A binder for this site on a HicA family toxin, from a type II toxin-antitoxin system of the Patescibacteria group, faces a mixed surface. Nonpolar side chains lie among lysines, histidines, hydroxyls and carboxylates, and the chemical problem is to cover the oily parts without leaving the polar groups short of partners. All structures and binding effects described here come from prediction, and none from measurement.

Target: MSEFCFPSKRKKIVKALKKLGLSIENGAKHDFAKCIHNGKKTTIPRHKEIKREIVESIASFLLDKDFERQKLLDLLK

Starting minibinder, 82 residues: GIEEHLSNAQLISRSSALLAALEERVRGDKDLRDIAAALRDEYEKAKAADDSDGLRNIYSMLRSFGRAVGPNNPEIRRLINQ

The binder meets the site mainly through two helices. Helix 2 runs past the target's H30, P45 and I54, while helix 3 lies against its K41, T42 and the helical stretch from E56 to K65. Each round makes replacements in the working design, the best so far.

Round 1 makes G1S/R56K. The binder's terminal G1 has no lasting contact, and R56, on helix 3, sits near the like charge of target K40. The pair is flagged as probably binding more tightly than the start, and it becomes the working design. S1 now grazes target D64 and K65, and K56 only brushes target K40. Reduced repulsion is a plausible reason, although lysine is still positive and neither replacement is tested alone.

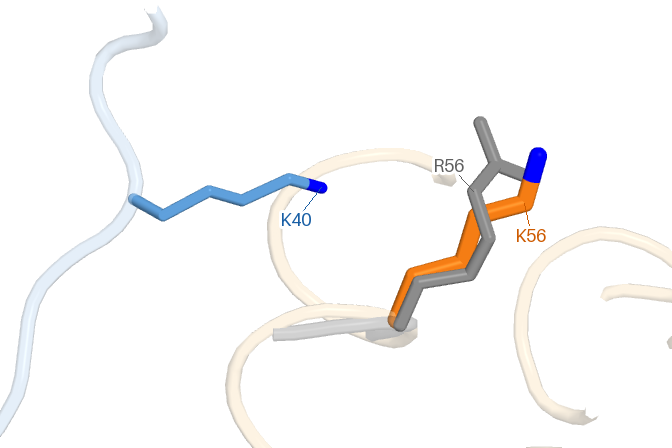
R56K beside target K40, with the old side chain gray, the new one orange and the target residue blue. Throughout, dashed lines are the polar contacts of just the one model drawn; the discussion ignores those that don't recur across predictions.

Round 2 pairs A38V/F65A. A38, on helix 2, rests against target H30, and F65, on helix 3, has a backbone hydrogen bond with target S57. The computed outcome is strongly negative for binding, and both are dropped. No reliable bound arrangement emerges. A branched valine may crowd a close approach, or removing the phenyl ring may deprive helix 3 of support.

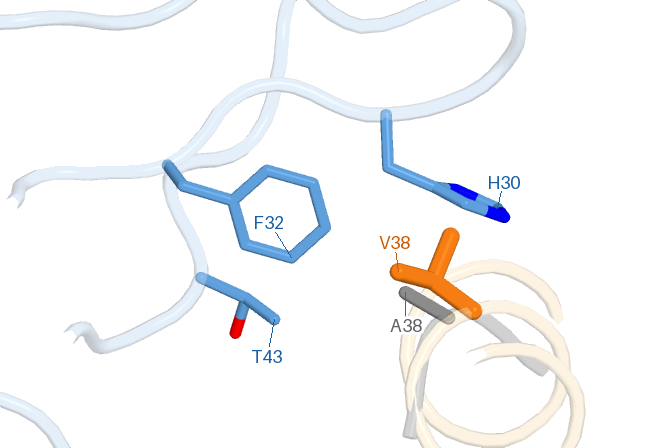
A38V laid onto the earlier design's pose, with target H30, F32 and T43.

Round 3 tries D41V on helix 2, where the aspartate lies against target H30 and hydrogen-bonds to it. Set against the working design, the variant is far inferior in predicted binding, so D41 stays. Valine keeps no steady contact with the target. The loss likely reflects the missing polar partner for the histidine, since a hydrocarbon side chain cannot accept a hydrogen bond.

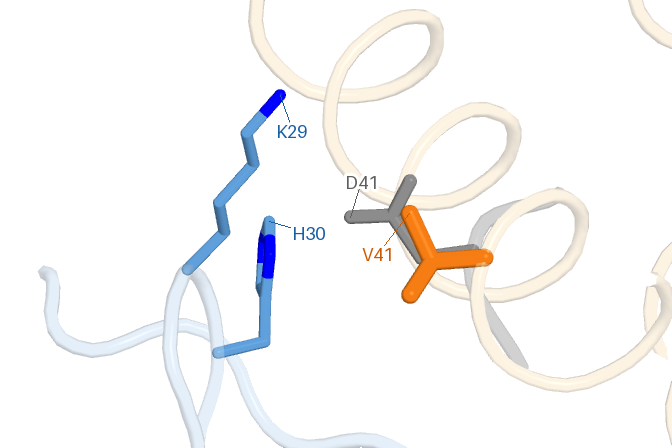
D41V with target K29 and H30.

Round 4 brings R63K/R67M to helix 3. R63 skims target D64, and R67 hydrogen-bonds to target S60. Evaluated in the model, the pair hurts binding badly and is set aside. K63 has no persistent contact and M67 only grazes target S60, though the binder's own S60 gains a hydrogen bond to target D64. Losing the donor groups of R67 is a likely cause, but position 63 may contribute.

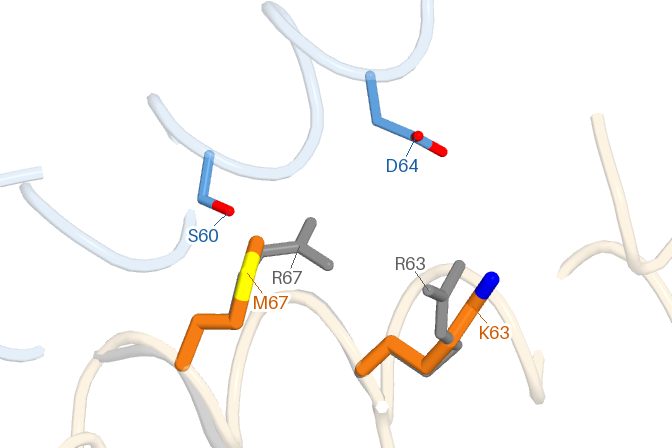
R63K/R67M with target S60 and D64.

Round 5 combines D31Y/N57E. D31, on helix 2, leans on target H47 and K51 and forms a salt bridge with the latter. N57, on helix 3, lies against target K40 and hydrogen-bonds to the backbone of target K41. The prediction is highly unfavorable, and neither is kept. The variant cannot be placed confidently on the target, perhaps because polar attachments on both helices are disturbed at once.

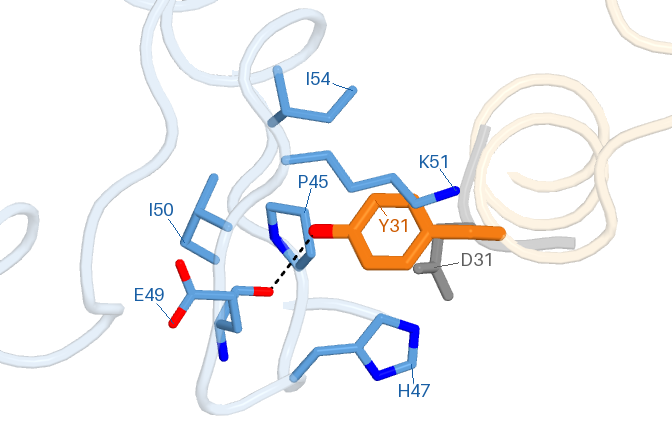
D31Y with target P45, H47, E49, I50, K51 and I54.

Round 6 makes R67W alone, replacing the arginine that hydrogen-bonds to target S60. Binding is predicted to be much looser, and arginine remains. Tryptophan makes only slight contact with that serine, while binder S60 again finds target D64. The resemblance to round 4 suggests that this position needs arginine's reach and polar tip, for which neither a flexible nonpolar chain nor a large ring substitutes.

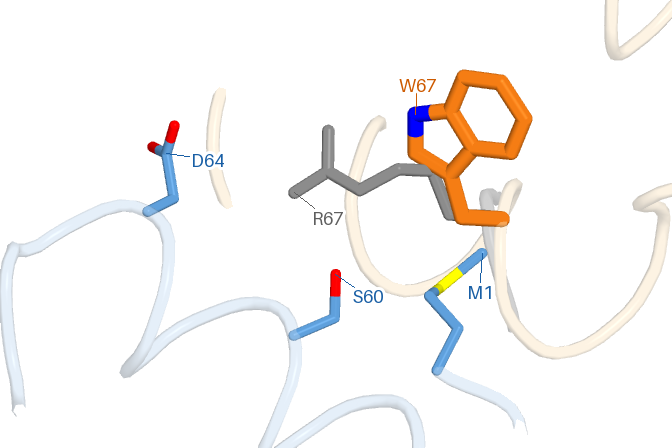
R67W with target M1, S60 and D64.

Round 7 turns to S60I on helix 3, where the binder's serine hydrogen-bonds to target K65. The computed effect on binding is sharply negative, and the serine is retained. Isoleucine lies against target F61, D64 and K65, but the hydrogen bond is gone, and elsewhere binder D29 loses its packing against target K51. Covering charged groups with hydrocarbon probably costs more than the added contact returns.

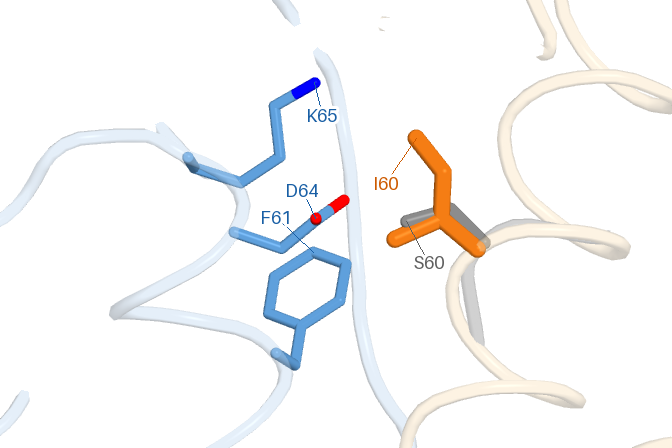
S60I with target F61, D64 and K65.

Round 8 tests S1H/A37L. The terminal S1 lightly touches target D64 and K65, as A37 on helix 2 does target H30. Modelled binding is inferior to that of the working design, which stands. H1 gains a hydrogen bond to target D66, and L37 still only skims target H30. These contacts do not explain the decline.

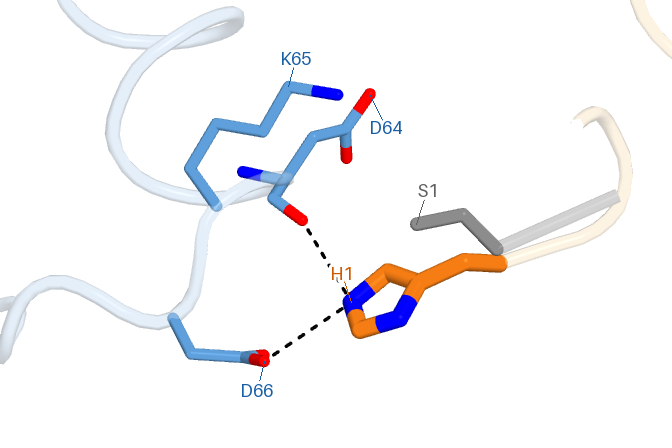
S1H with target D64, K65 and D66.

Round 9 introduces E4D/N57H. E4, in the binder's opening loop, forms a salt bridge with target K40, while N57 rests on that lysine and bonds to the backbone of target K41. The pair is predicted to hurt binding greatly and is discarded. No dependable pose results. Aspartate may be too short for the bridge, and a histidine ring may not reproduce the amide's geometry, but the effects cannot be separated.

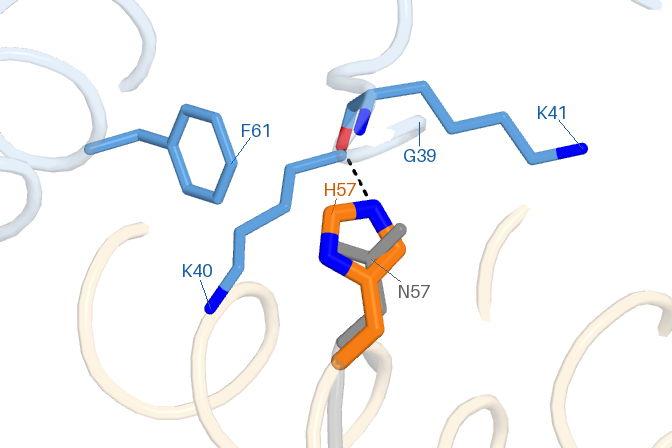
N57H with target G39, K40, K41 and F61.

Round 10 makes D29W/S64Y. D29, in the loop before helix 2, lies along target K51 and pairs with its charge. S64, on helix 3, nestles against target S60 and F61 and hydrogen-bonds to the latter's backbone. For binding to the target, the forecast is very unfavorable, and both are left behind. The model settles on no trustworthy complex. Tyrosine may be too large for the serine's close quarters, though the tryptophan could also interfere.

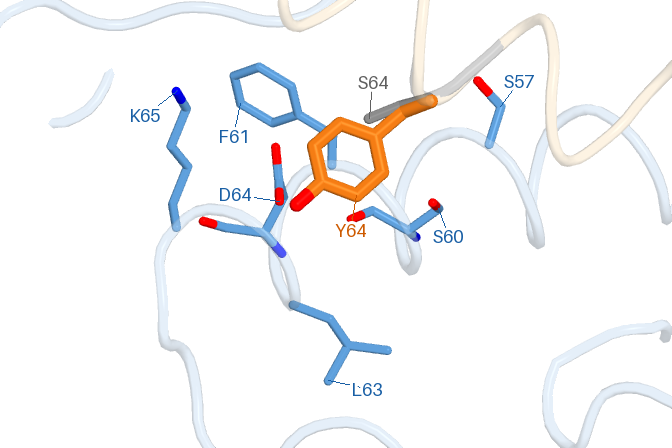
S64Y laid onto the earlier design's pose, with target S57, S60, F61, L63, D64 and K65.

Round 11 tries D29V/I35F. D29 has its packing and salt bridge with target K51, and I35, on helix 2, sits against target P45 and I54. The variant is flagged as probably tighter in predicted binding and becomes the working design. V29 still lies against target K51, while F35 spans target T43, P45 and I54. Binder S60, F65 and A68 gain packing with target F61, S57 and E53, respectively. Both salt bridges to target K51, from positions 29 and 31, disappear, as does the packing of D31 on target H47 and of N57 on target K40. Broader coverage of the nonpolar patch plausibly outweighs these losses, although the credit belongs to the pair.

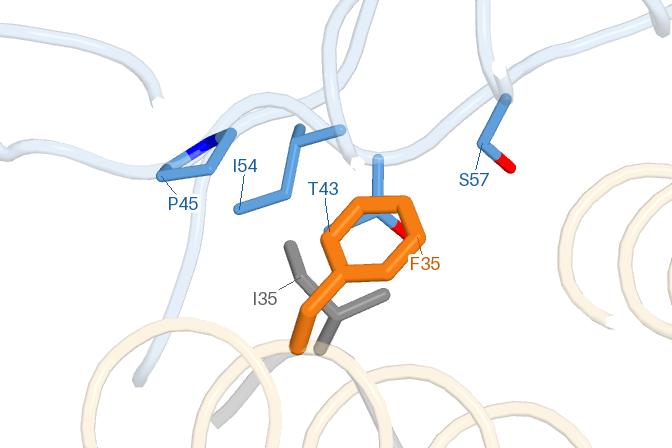
I35F with target T43, P45, I54 and S57.

Round 12 places N73S in a binder loop, where the asparagine has no regular target contact. The computed outcome is essentially flat for binding, and N73 stays. Serine likewise finds no partner, as suits a position away from the interface. Binder D31 regains contact with target H47, without evident benefit.

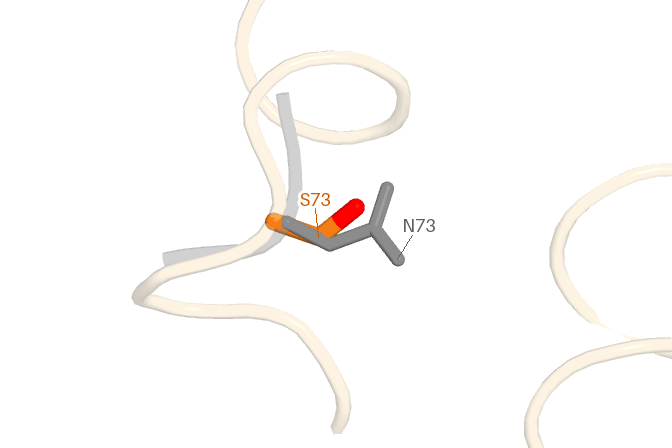
N73S, with no target residue near enough to draw.

Round 13 makes N57S alone. The asparagine now rests against target K41 and hydrogen-bonds to its backbone. Compared with the working design, predicted binding is far inferior, and the replacement is rejected. Serine merely brushes target K40, K41 and F61. Farther along helix 3, S64 gains contact with target S57, while F65 and A68 lose their hydrogen bond and packing with it. Serine is probably too short to reach the backbone. Together with the paired glutamate and histidine variants, this suggests a need for both the length and the amide of asparagine.

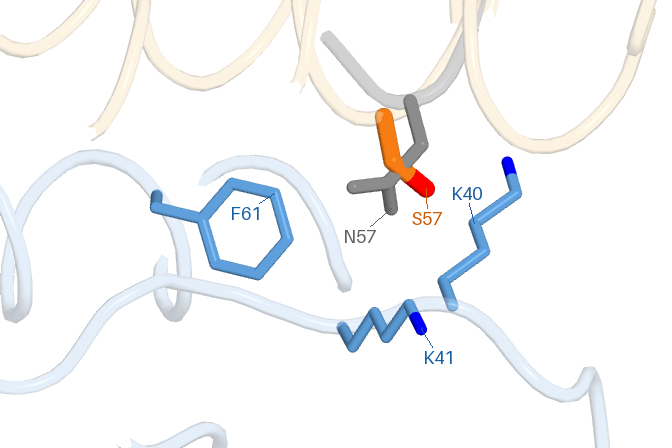
N57S with target K40, K41 and F61.

Round 14 examines D34E on helix 2, where the aspartate glances off target H47. In the calculation it hurts binding severely, so D34 is kept. Glutamate touches the histidine just as lightly. Binder N57 regains packing on target K40, but F65 and A68 again lose their hydrogen bond and packing with target S57. The local contacts offer no explanation, and the distant ones only hint at a shift in how the binder sits.

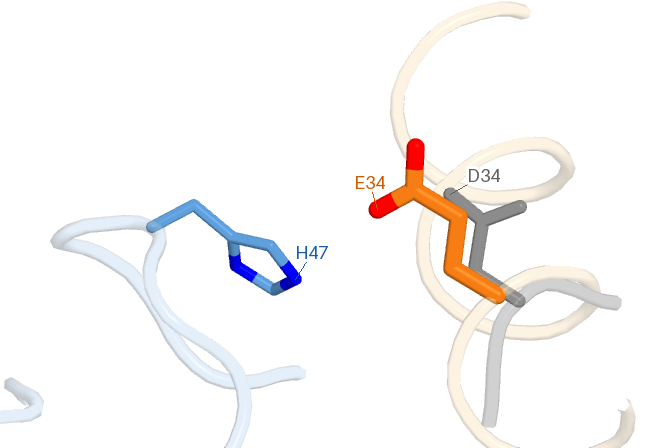
D34E with target H47.

Round 15 tests L39H on helix 2, where the leucine has marginal contact with target T43. The predicted effect is favorable, and histidine enters the working design. It too only grazes that threonine, but binder D31, F35 and A38 gain packing against target H47, S57 and T43, respectively. The benefit appears indirect, perhaps through a closer seating of helix 2.

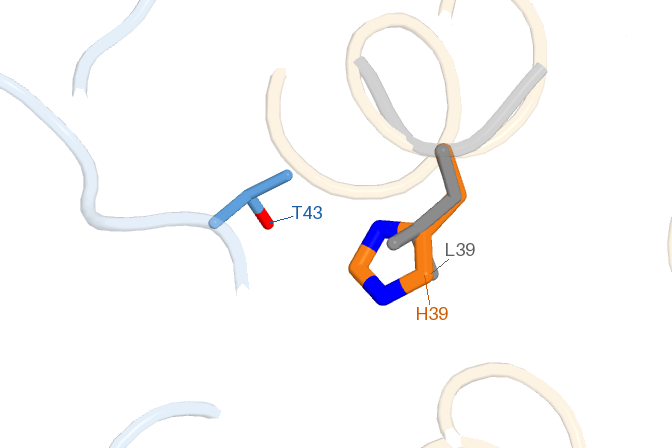
L39H with target T43.

Round 16 combines H39T/M61Y. H39 skims target T43, and M61, on helix 3, lies against target T42 and F61. Binding is expected to be much looser, and the working design is unchanged. T39 remains a glancing contact, while Y61 keeps methionine's partners and adds a hydrogen bond to target T42. Binder A38 gains a backbone hydrogen bond with target H30, but E42 loses its bond to that histidine, and F35 and A38 lose the packing they gained in round 15. Removing H39 may undo the seating of helix 2, or the rigid tyrosine may displace it.

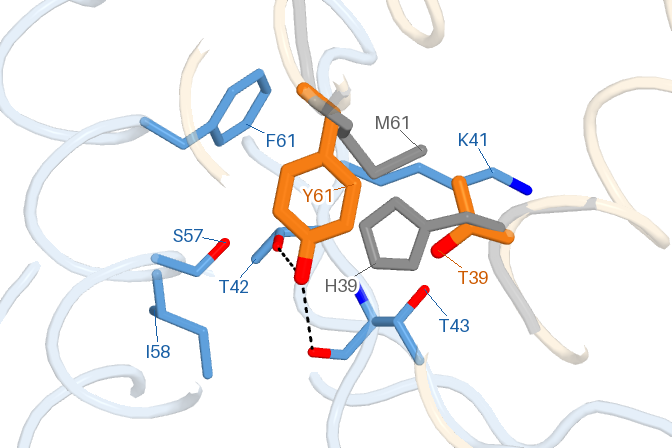
H39T/M61Y with target K41, T42, T43, S57, I58 and F61.

Round 17 makes D31V/A38R on helix 2. D31 rests against target H47 and K51, and A38 against target H30 and T43. The computed outcome is heavily negative for binding, and neither is adopted. The variant has no well-defined position on the target. As with valine in round 2, a larger residue at 38 may not fit, although the loss of D31 could matter as well.

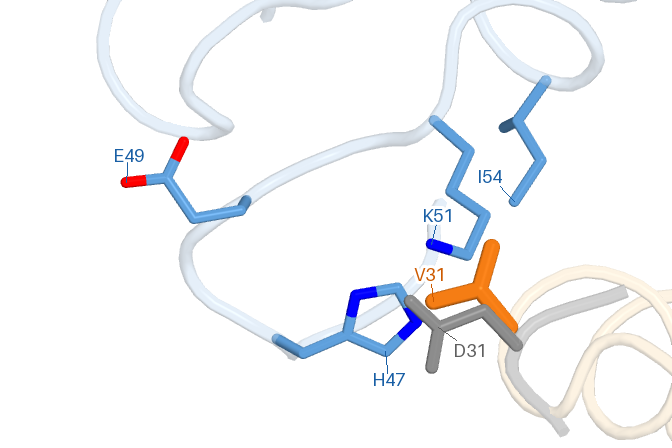
D31V laid onto the earlier design's pose, with target H47, E49, K51 and I54.

The best design overall comes from round 15 and carries G1S/D29V/I35F/L39H/R56K. It is predicted to bind far better than the start, with a confidently modelled interface.

Final sequence: SIEEHLSNAQLISRSSALLAALEERVRGVKDLRDFAAAHRDEYEKAKAADDSDGLKNIYSMLRSFGRAVGPNNPEIRRLINQ

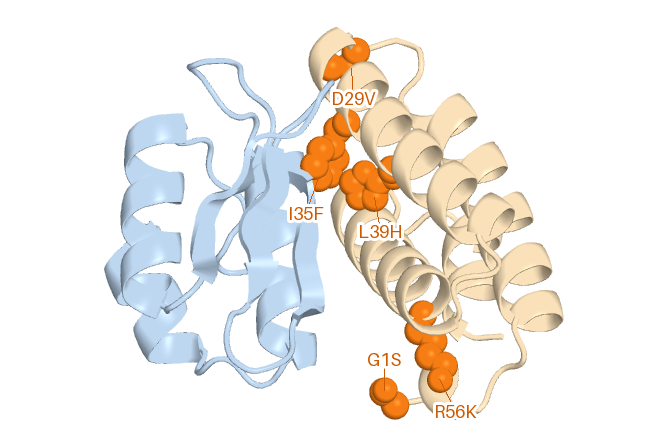
The whole final complex, with the target pale blue, the binder pale orange and the side chains that differ from the start as orange spheres.

The predictions favor a binder that combines broad nonpolar coverage with closely fitted polar groups. On helix 2, L32 and an aromatic F35 cover the region around target I54, with V29 against target K51 nearby. A small A38 sits beside target H30 and T43, carboxylates at 41 and 42 offer that histidine polar partners, and histidine is preferred to leucine at 39. On helix 3, the favored set is asparagine at 57 for the backbone of target K41, flexible methionine at 61 for target T42 and F61, small serines at 60 and 64 for target K65 and the backbone of target F61, and arginine at 67 for target S60 and D64.

The same predictions argue against hydrophobic replacements at binder positions 41, 60 and 67, and against shortening N57 or lengthening D34, however conservative those changes look. Added bulk at 38, 61 and 64 also appears risky, though that evidence comes only from paired replacements. The salt bridges to target K51 can be given up when packing improves, whereas new contacts elsewhere do not make up for losing the fitted hydrogen bonds.